Biochemist: The target is bacterial deoxyuridine 5'-triphosphate nucleotidohydrolase: MSVVQIKRLTATAKLPTYGSEHAAGMDLHADIPFPLTIAPGQRALIPTGIAMAIEPGFALLICPRSGLSLKSGITVHNGPGVIDADYRGPIGVILHNTTEDSFFEVVPGDRIAQGVLTPVFRAIFEEADALEETVRGTGGFGSTGVGKAA

The starting binder is: SQAEKELRLAEMVAEMKKLVAASLKLSRKKLALDKSDKAEDPGTKKEIADLKATIEEIDDEHARIMAAYIKLLKSN

Folding the sequences together gives this model.
């Protein structure tokens, strides 16, 4: 469990919610002053009206909602978006209408994306001349390349 | 001041509403031309291209104002 401090930047912003007991993502809501329409093939920046203090060692992934993608052809541009732990700015979602002929309306308060809070690790790289083989690599586990990297 | 901030926010909202309405109107016109029997006519193709360019300009301005609006909200 990670405690996240959250700030509403407007009186109309909605706090994220988890839609069920085991939901992996929190719903992110549009905080816009009026309805917006995204024309076919276009994209729009949709503010959520919130900012977060994510705990170091975690990140927030801004992911498409599967229902919007399947039924309406709406995705998150450059998705998933990655919100770093030290970001304190407004969280926004870039929606992209991938359809050729359908207009999509975003109404204030709509659930436009989901945020997945996930632990992340910083890699420490150790350069090697060779990597150990795995079973999936050649199908011959232990046949060649078994042993330590040089 | 807070009063100046609220006025600027309201002005941004009003301008964004105008841009969104204009963009939607032109986008509907462009879609109708794209689907018409005359879509392949040279004059219609030019009109479609001109509409596309105008819509992009309007949408770019809307995005700039939206970004500024978001920044001003944060300065609270």
């Amino acid at each position: 469990m990670s405690v996240v401090q959250i700030k509403r930047l407007t009186a109309t912003a909605k706090l994220p919610t988890y839609g069920s007991e085991h939901a992996a993502g929190m719903d992110l809501h549009a905080d816009i002053p009026f309805p917006l329409t995204i024309a076919p093939g276009q994209r729009a920046l949709i503010p959520t009206g919130i900012a977060m203090a994510i705990e170091p060692g975690f990140a927030l992934l801004i992911c498409p909602r599967s229902g919007l993608s399947l039924k309406s052809g709406i995705t998150v541009h450059n998705g998933p978006g990655v919100i770093d732990a030290d970001y304190r700015g407004p969280i926004g979602v870039i929606l992209h209408n991938t359809t050729e002929d359908s207009f999509f309306e975003v109404v204030p308060g709509d659930r436009i994306a989901q945020g997945v809070l996930t632990p992340v690790f910083r890699a420490i790289f150790e350069e090697a001349d060779a990597l150990e083989e795995t079973v999936r690599g050649t199908g011959g586990f232990g046949s060649t390349g078994v042993g330590k990297a040089a | 001041s807070q009063a100046e901030k609220e006025l600027r926010l309201a002005e941004m909202v009003a301008e964004m509403k105008k841009l969104v309405a204009a963009s939607l109107k032109l986008s509907r016109k462009k879609l109708a031309l794209d689907k018409s029997d005359k879509a392949e006519d040279p004059g219609t193709k030019k009109e479609i291209a001109d509409l596309k360019a105008t819509i992009e300009e309007i949408d770019d301005e809307h995005a700039r104002i939206m970004a500024a609006y978001i920044k001003l909200l944060k300065s609270n």

All structures and effects of substitutions discussed here are computed predictions, not measurements.

What comes of changing the binder's R to Q at position 28 and L to H at position 73?

Structural biologist: R28 rests against the target's F103, and L73 against its T10. The mutant scores level with the starting design, which remains the baseline. Both new residues keep those partners, though the binder's K35 loses its salt bridge to target D101.

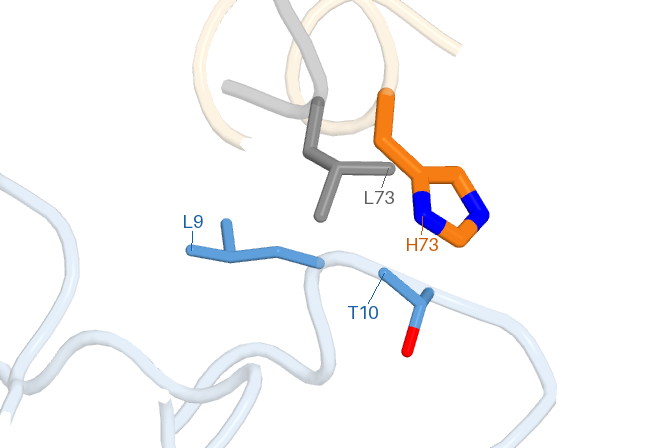
L to H at position 73 near target L9 and T10, with the old side chain gray, the new one orange and target residues blue. Only one of the repeated predictions is pictured each time, with dashes for its possible hydrogen bonds; some don't hold up in repeat predictions, and the text doesn't count them.

Biochemist: And P to A at position 42?

Structural biologist: This proline in the second helix has no lasting contact with the target. Predicted binding is essentially unchanged, and alanine also stays off the interface.

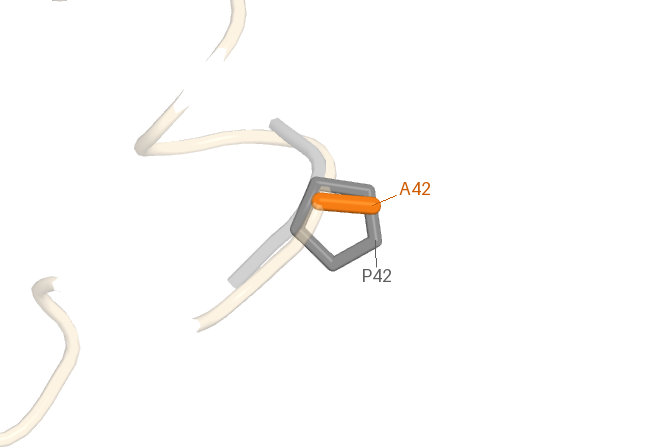
P to A at position 42, with no target residue close enough to show.

Biochemist: What about K to Y at position 35?

Structural biologist: This first-helix lysine pairs with the target's D101. The mutant is a far poorer predicted binder and cannot be placed reliably on the target. Lost charge may contribute, but the first mutant tolerates losing that bridge, so tyrosine's bulk may matter too.

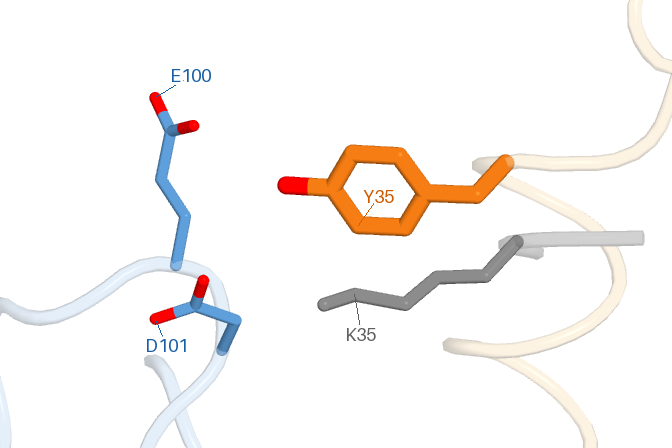
K to Y at position 35, beside target E100 and D101.

Biochemist: How does L to W at position 24 fare?

Structural biologist: L24, on the first helix, lies against target T37 and F103. Tryptophan scores far below the baseline. No dependable bound arrangement emerges, perhaps because its double ring is too large for the space.

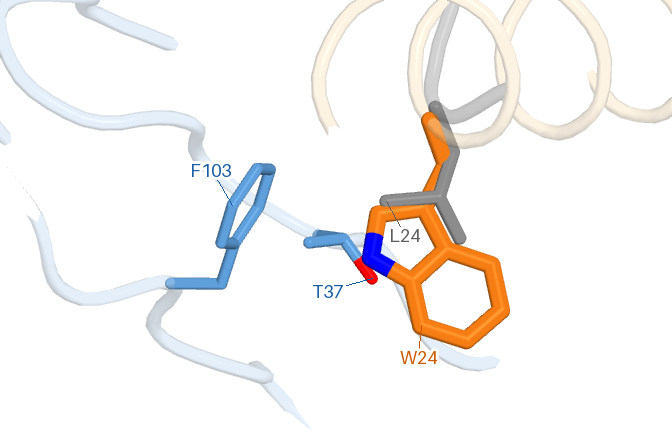
L to W at position 24, with target T37 and F103.

Biochemist: And V to H at position 20?

Structural biologist: V20, one turn away, touches only the target's F34. This mutant is a far better predicted binder and becomes the baseline. Histidine keeps that contact, reaches target L36 and T37, and hydrogen bonds to the T37 backbone. A ring offering both packing surface and a polar nitrogen probably suits this exposed stretch of strand.

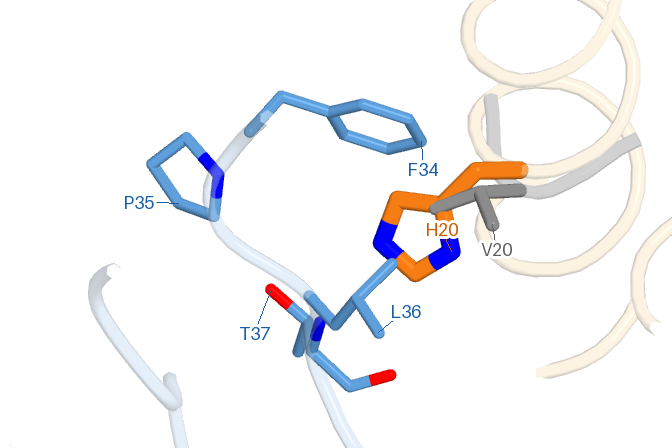
V to H at position 20, alongside target F34, L36 and T37.

Biochemist: What does M to T at position 66 do?

Structural biologist: In the new baseline, M66 reaches from the second helix to target P33 and P47. Threonine makes a poorer predicted binder. It retains only P47, and seems too short to span both prolines.

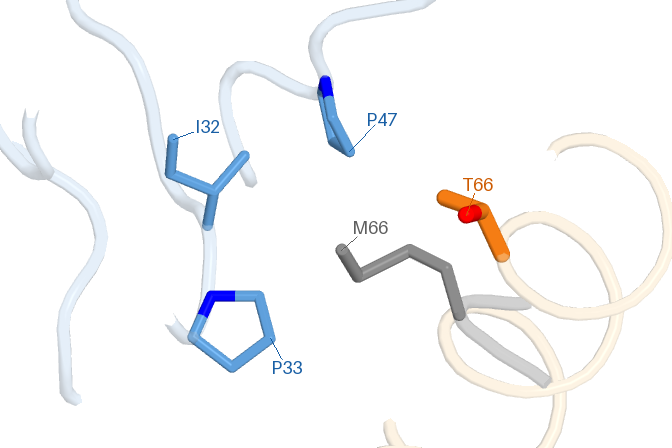
M to T at position 66, near target I32, P33 and P47.

Biochemist: What about H to M at position 20?

Structural biologist: H20 meets the target's F34, L36 and T37. The mutant scores below the baseline. Methionine touches the same residues without the backbone hydrogen bond, suggesting that packing alone is insufficient. The binder's L31 also loses target F103.

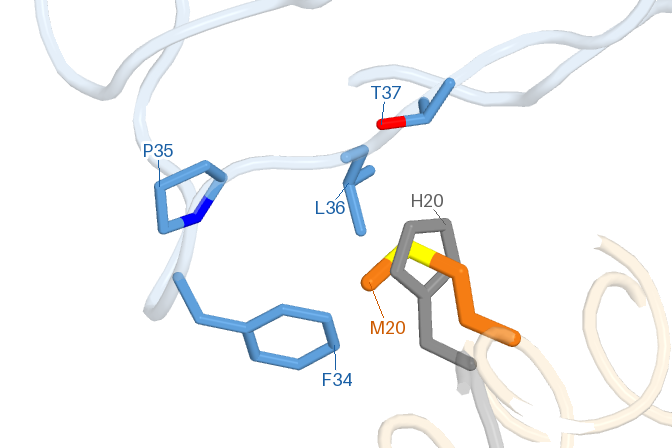
H to M at position 20, with target F34, L36 and T37.

Biochemist: And M to W at position 16?

Structural biologist: M16, in the first helix, leans on target F34. The result is a poorer predicted binder, although tryptophan adds target P33 and L36. The binder's Y69 loses its own contact with P33, so the large ring may be displacing a neighbour.

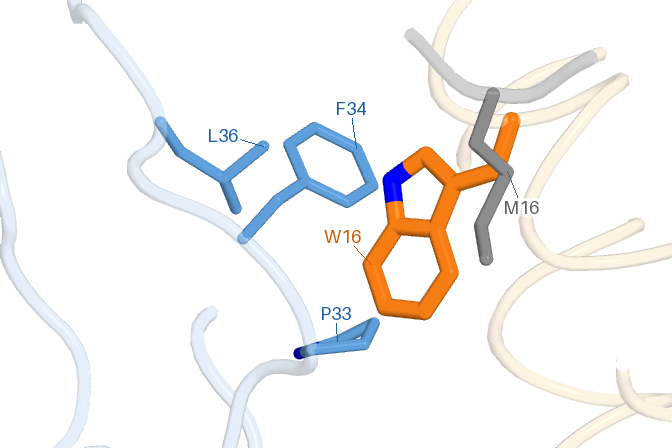
M to W at position 16, beside target P33, F34 and L36.

Biochemist: How about H to N at position 20?

Structural biologist: Histidine covers target F34, L36 and T37 while bonding to the backbone. Asparagine scores below it. The hydrogen bond survives, but only L36 remains as a packing partner. Elsewhere, binder H62 gains target L36 and binder L31 loses target F103. Together with methionine, this suggests the position needs both packing and the bond.

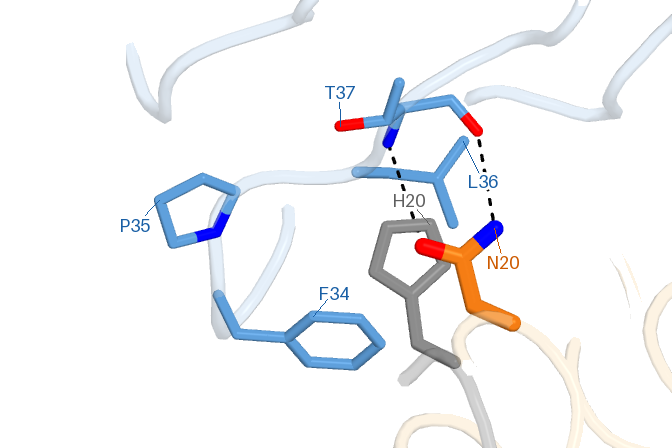
H to N at position 20, near target F34, L36 and T37.

Biochemist: What happens with L to E at position 31?

Structural biologist: This first-helix leucine contacts target D101 and F103. Glutamate gives a poorer predicted binder. It keeps both neighbours, but its negative charge is probably unwelcome beside the aspartate.

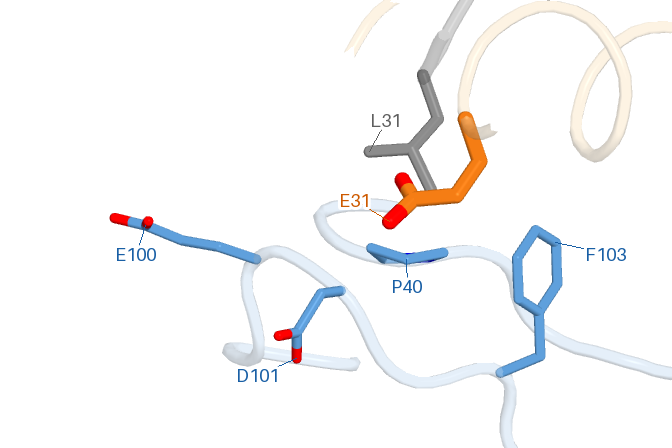
L to E at position 31, with target E100, D101 and F103.

Biochemist: And R to A at position 28?

Structural biologist: The arginine lies along target F103. The mutant scores about the same as the baseline and is not kept. Alanine only grazes the ring, so that contact appears dispensable.

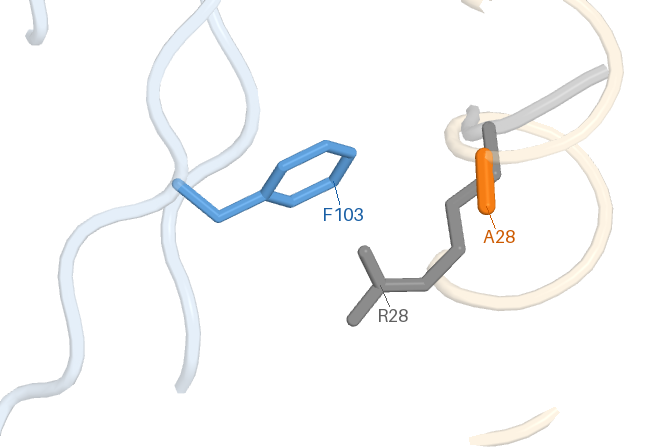
R to A at position 28, beside target F103.

Biochemist: What about L to I at position 24 with K to A at position 74?

Structural biologist: L24 meets target T37 and F103, while K74, on the second helix, just brushes target L9. The pair scores above the baseline, and both are carried forward. Isoleucine keeps leucine's partners, and alanine settles against target L9 and P90. A small nonpolar group may suit that hydrophobic spot, though this mutant alone cannot separate the substitutions.

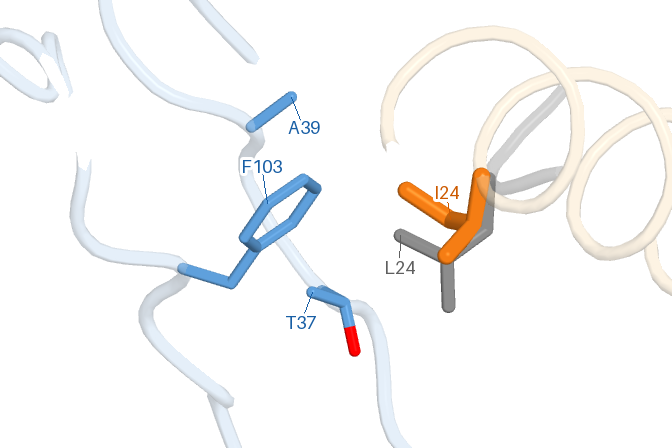
L to I at position 24, near target T37, A39 and F103.

Biochemist: And G to A at position 43 with L to K at position 73?

Structural biologist: Both are in the second helix, G43 away from the interface and L73 against target T10. Predicted binding hardly moves, so the baseline stands. Alanine finds no partner, while lysine keeps T10 and adds a hydrogen bond to target T12 without evident benefit.

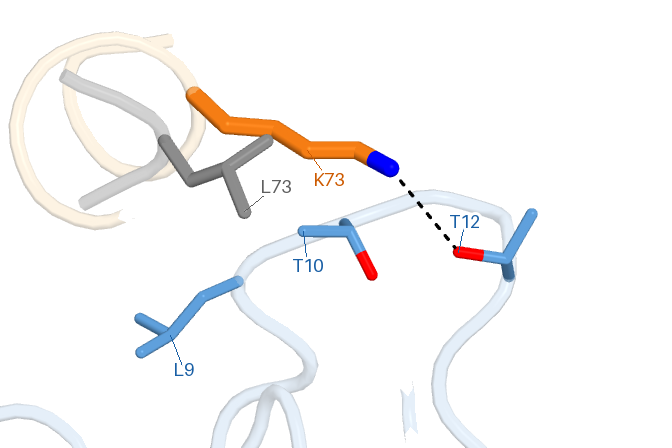
L to K at position 73, with target L9, T10 and T12.

Biochemist: How do K to Y at position 17 and H to T at position 20 fare together?

Structural biologist: Both old residues touch target F34, and H20 also holds target L36 and T37. This is a far poorer predicted binder. Tyrosine keeps F34, but threonine scarcely reaches the strand and lacks the backbone bond. Binder M16, K35 and Y69 lose contacts, although S23 gains a hydrogen bond to target Q42 and M66 reaches target L45. Losing histidine plausibly contributes, but tyrosine's share is unknown.

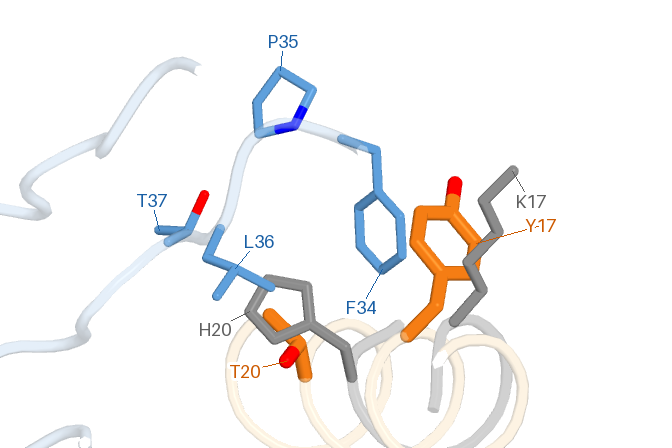
H to T at position 20 and K to Y at position 17, near target F34, L36 and T37.

Biochemist: What about V to F at position 13 with I to M at position 70?

Structural biologist: V13, in the first helix, touches target P33 and F34; I70, in the second, touches target L45, P47 and P90. The mutant scores on a par with the baseline and is set aside. Methionine keeps isoleucine's partners and binder M66 gains L45. Phenylalanine holds only P33, while binder M16 and H20 lose F34 and binder Y69 loses P33.

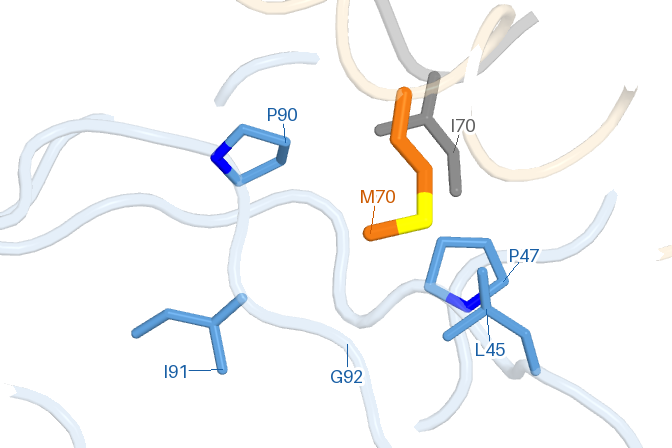
I to M at position 70, beside target L45, P47 and P90.

Biochemist: And I to V at position 70?

Structural biologist: Isoleucine spans target L45, P47 and P90. Valine is a comparable predicted binder, leaving the baseline in place. The shorter side chain gives up L45, and binder K35 packs less against target D101, apparently at little cost.

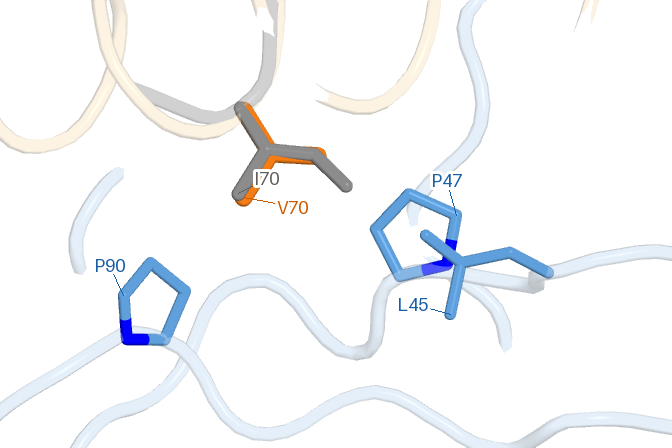
I to V at position 70, with target L45, P47 and P90.

Biochemist: What does I to M at position 70 do alone?

Structural biologist: The starting point is again isoleucine on target L45, P47 and P90. Methionine scores above it and joins the baseline. It keeps those contacts while binder M66 gains L45, so its flexibility may help the two fit together. This suggests that phenylalanine at binder position 13 cancels the benefit in the paired mutant.

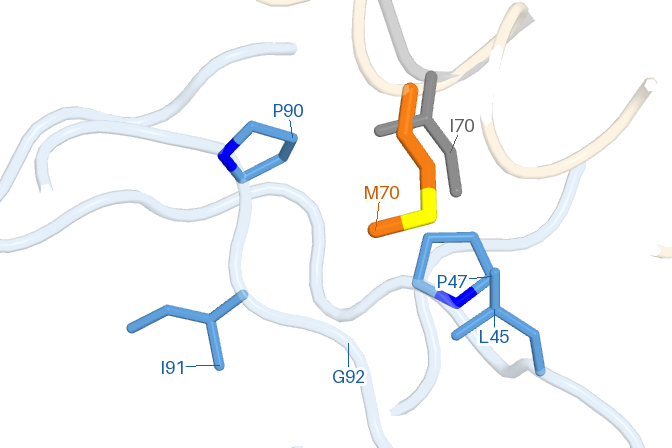
I to M at position 70, near target L45, P47 and P90.

Biochemist: And I back to L at position 24?

Structural biologist: I24 sits against target T37 and F103. The two score alike, and isoleucine stays. Leucine has the same partners, while binder L31 gains F103 and binder K35 loses packing with target D101. The earlier paired gain therefore probably owes more to alanine at position 74.

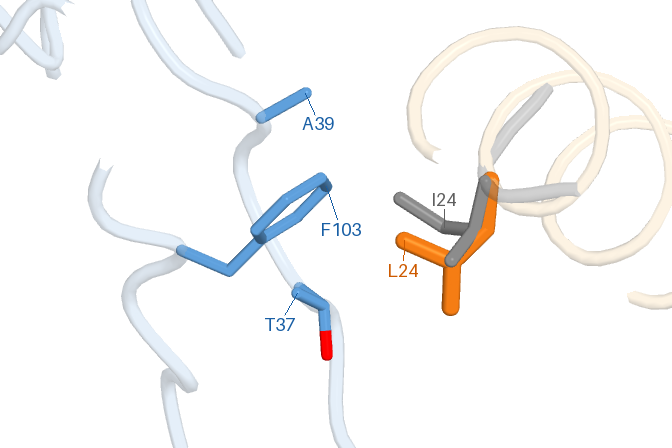
I to L at position 24, beside target T37, A39 and F103.

Biochemist: What if I to L at position 24 comes with D to K at position 34?

Structural biologist: I24 contacts target T37 and F103, whereas the binder's D34, on the same helix, has no regular target partner. The mutant scores much like the baseline, and neither substitution is kept. Contacts shift as with leucine alone, and lysine stays clear of the target.

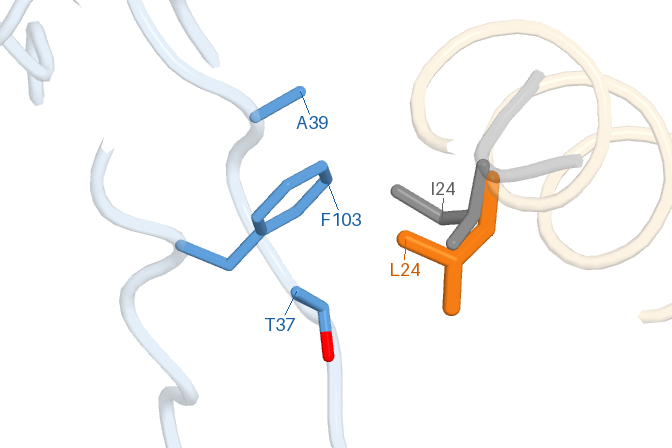
I to L at position 24, with target T37, A39 and F103.

Biochemist: Which design ranks highest overall?

Structural biologist: The one carrying H20, I24, M70 and A74, a far better predicted binder than the start, with a confidently modelled interface: SQAEKELRLAEMVAEMKKLHAASIKLSRKKLALDKSDKAEDPGTKKEIADLKATIEEIDDEHARIMAAYMKLLASN

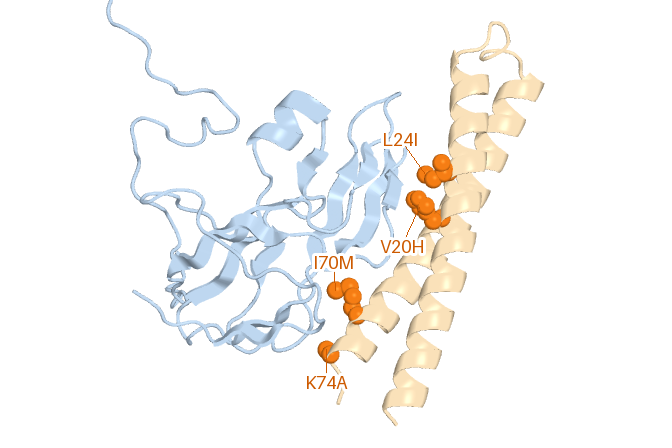
The final complex, with the target pale blue, the binder pale orange and side chains that differ from the start as orange spheres.

Biochemist: So what does this target want from a binder?

Structural biologist: Above all, the predictions favor histidine at binder position 20, covering target F34, L36 and T37 and bonding to the T37 backbone. Along that helix they favor methionine at 16 against target F34, leucine or isoleucine at 24 against target T37 and F103, and leucine at 31 and lysine at 35 beside target D101. On the second helix, they favor methionines at 66 and 70 over target L45 and P47, and probably alanine at 74 against target L9 and P90.

Binder positions 28, 34, 42, 43 and 73 tolerate the substitutions tried. The predictions argue against bulky aromatics at 16, 24, 35 and probably 13, a negative charge at 31, a short polar residue at 66, and giving up either the packing or the hydrogen bond at 20.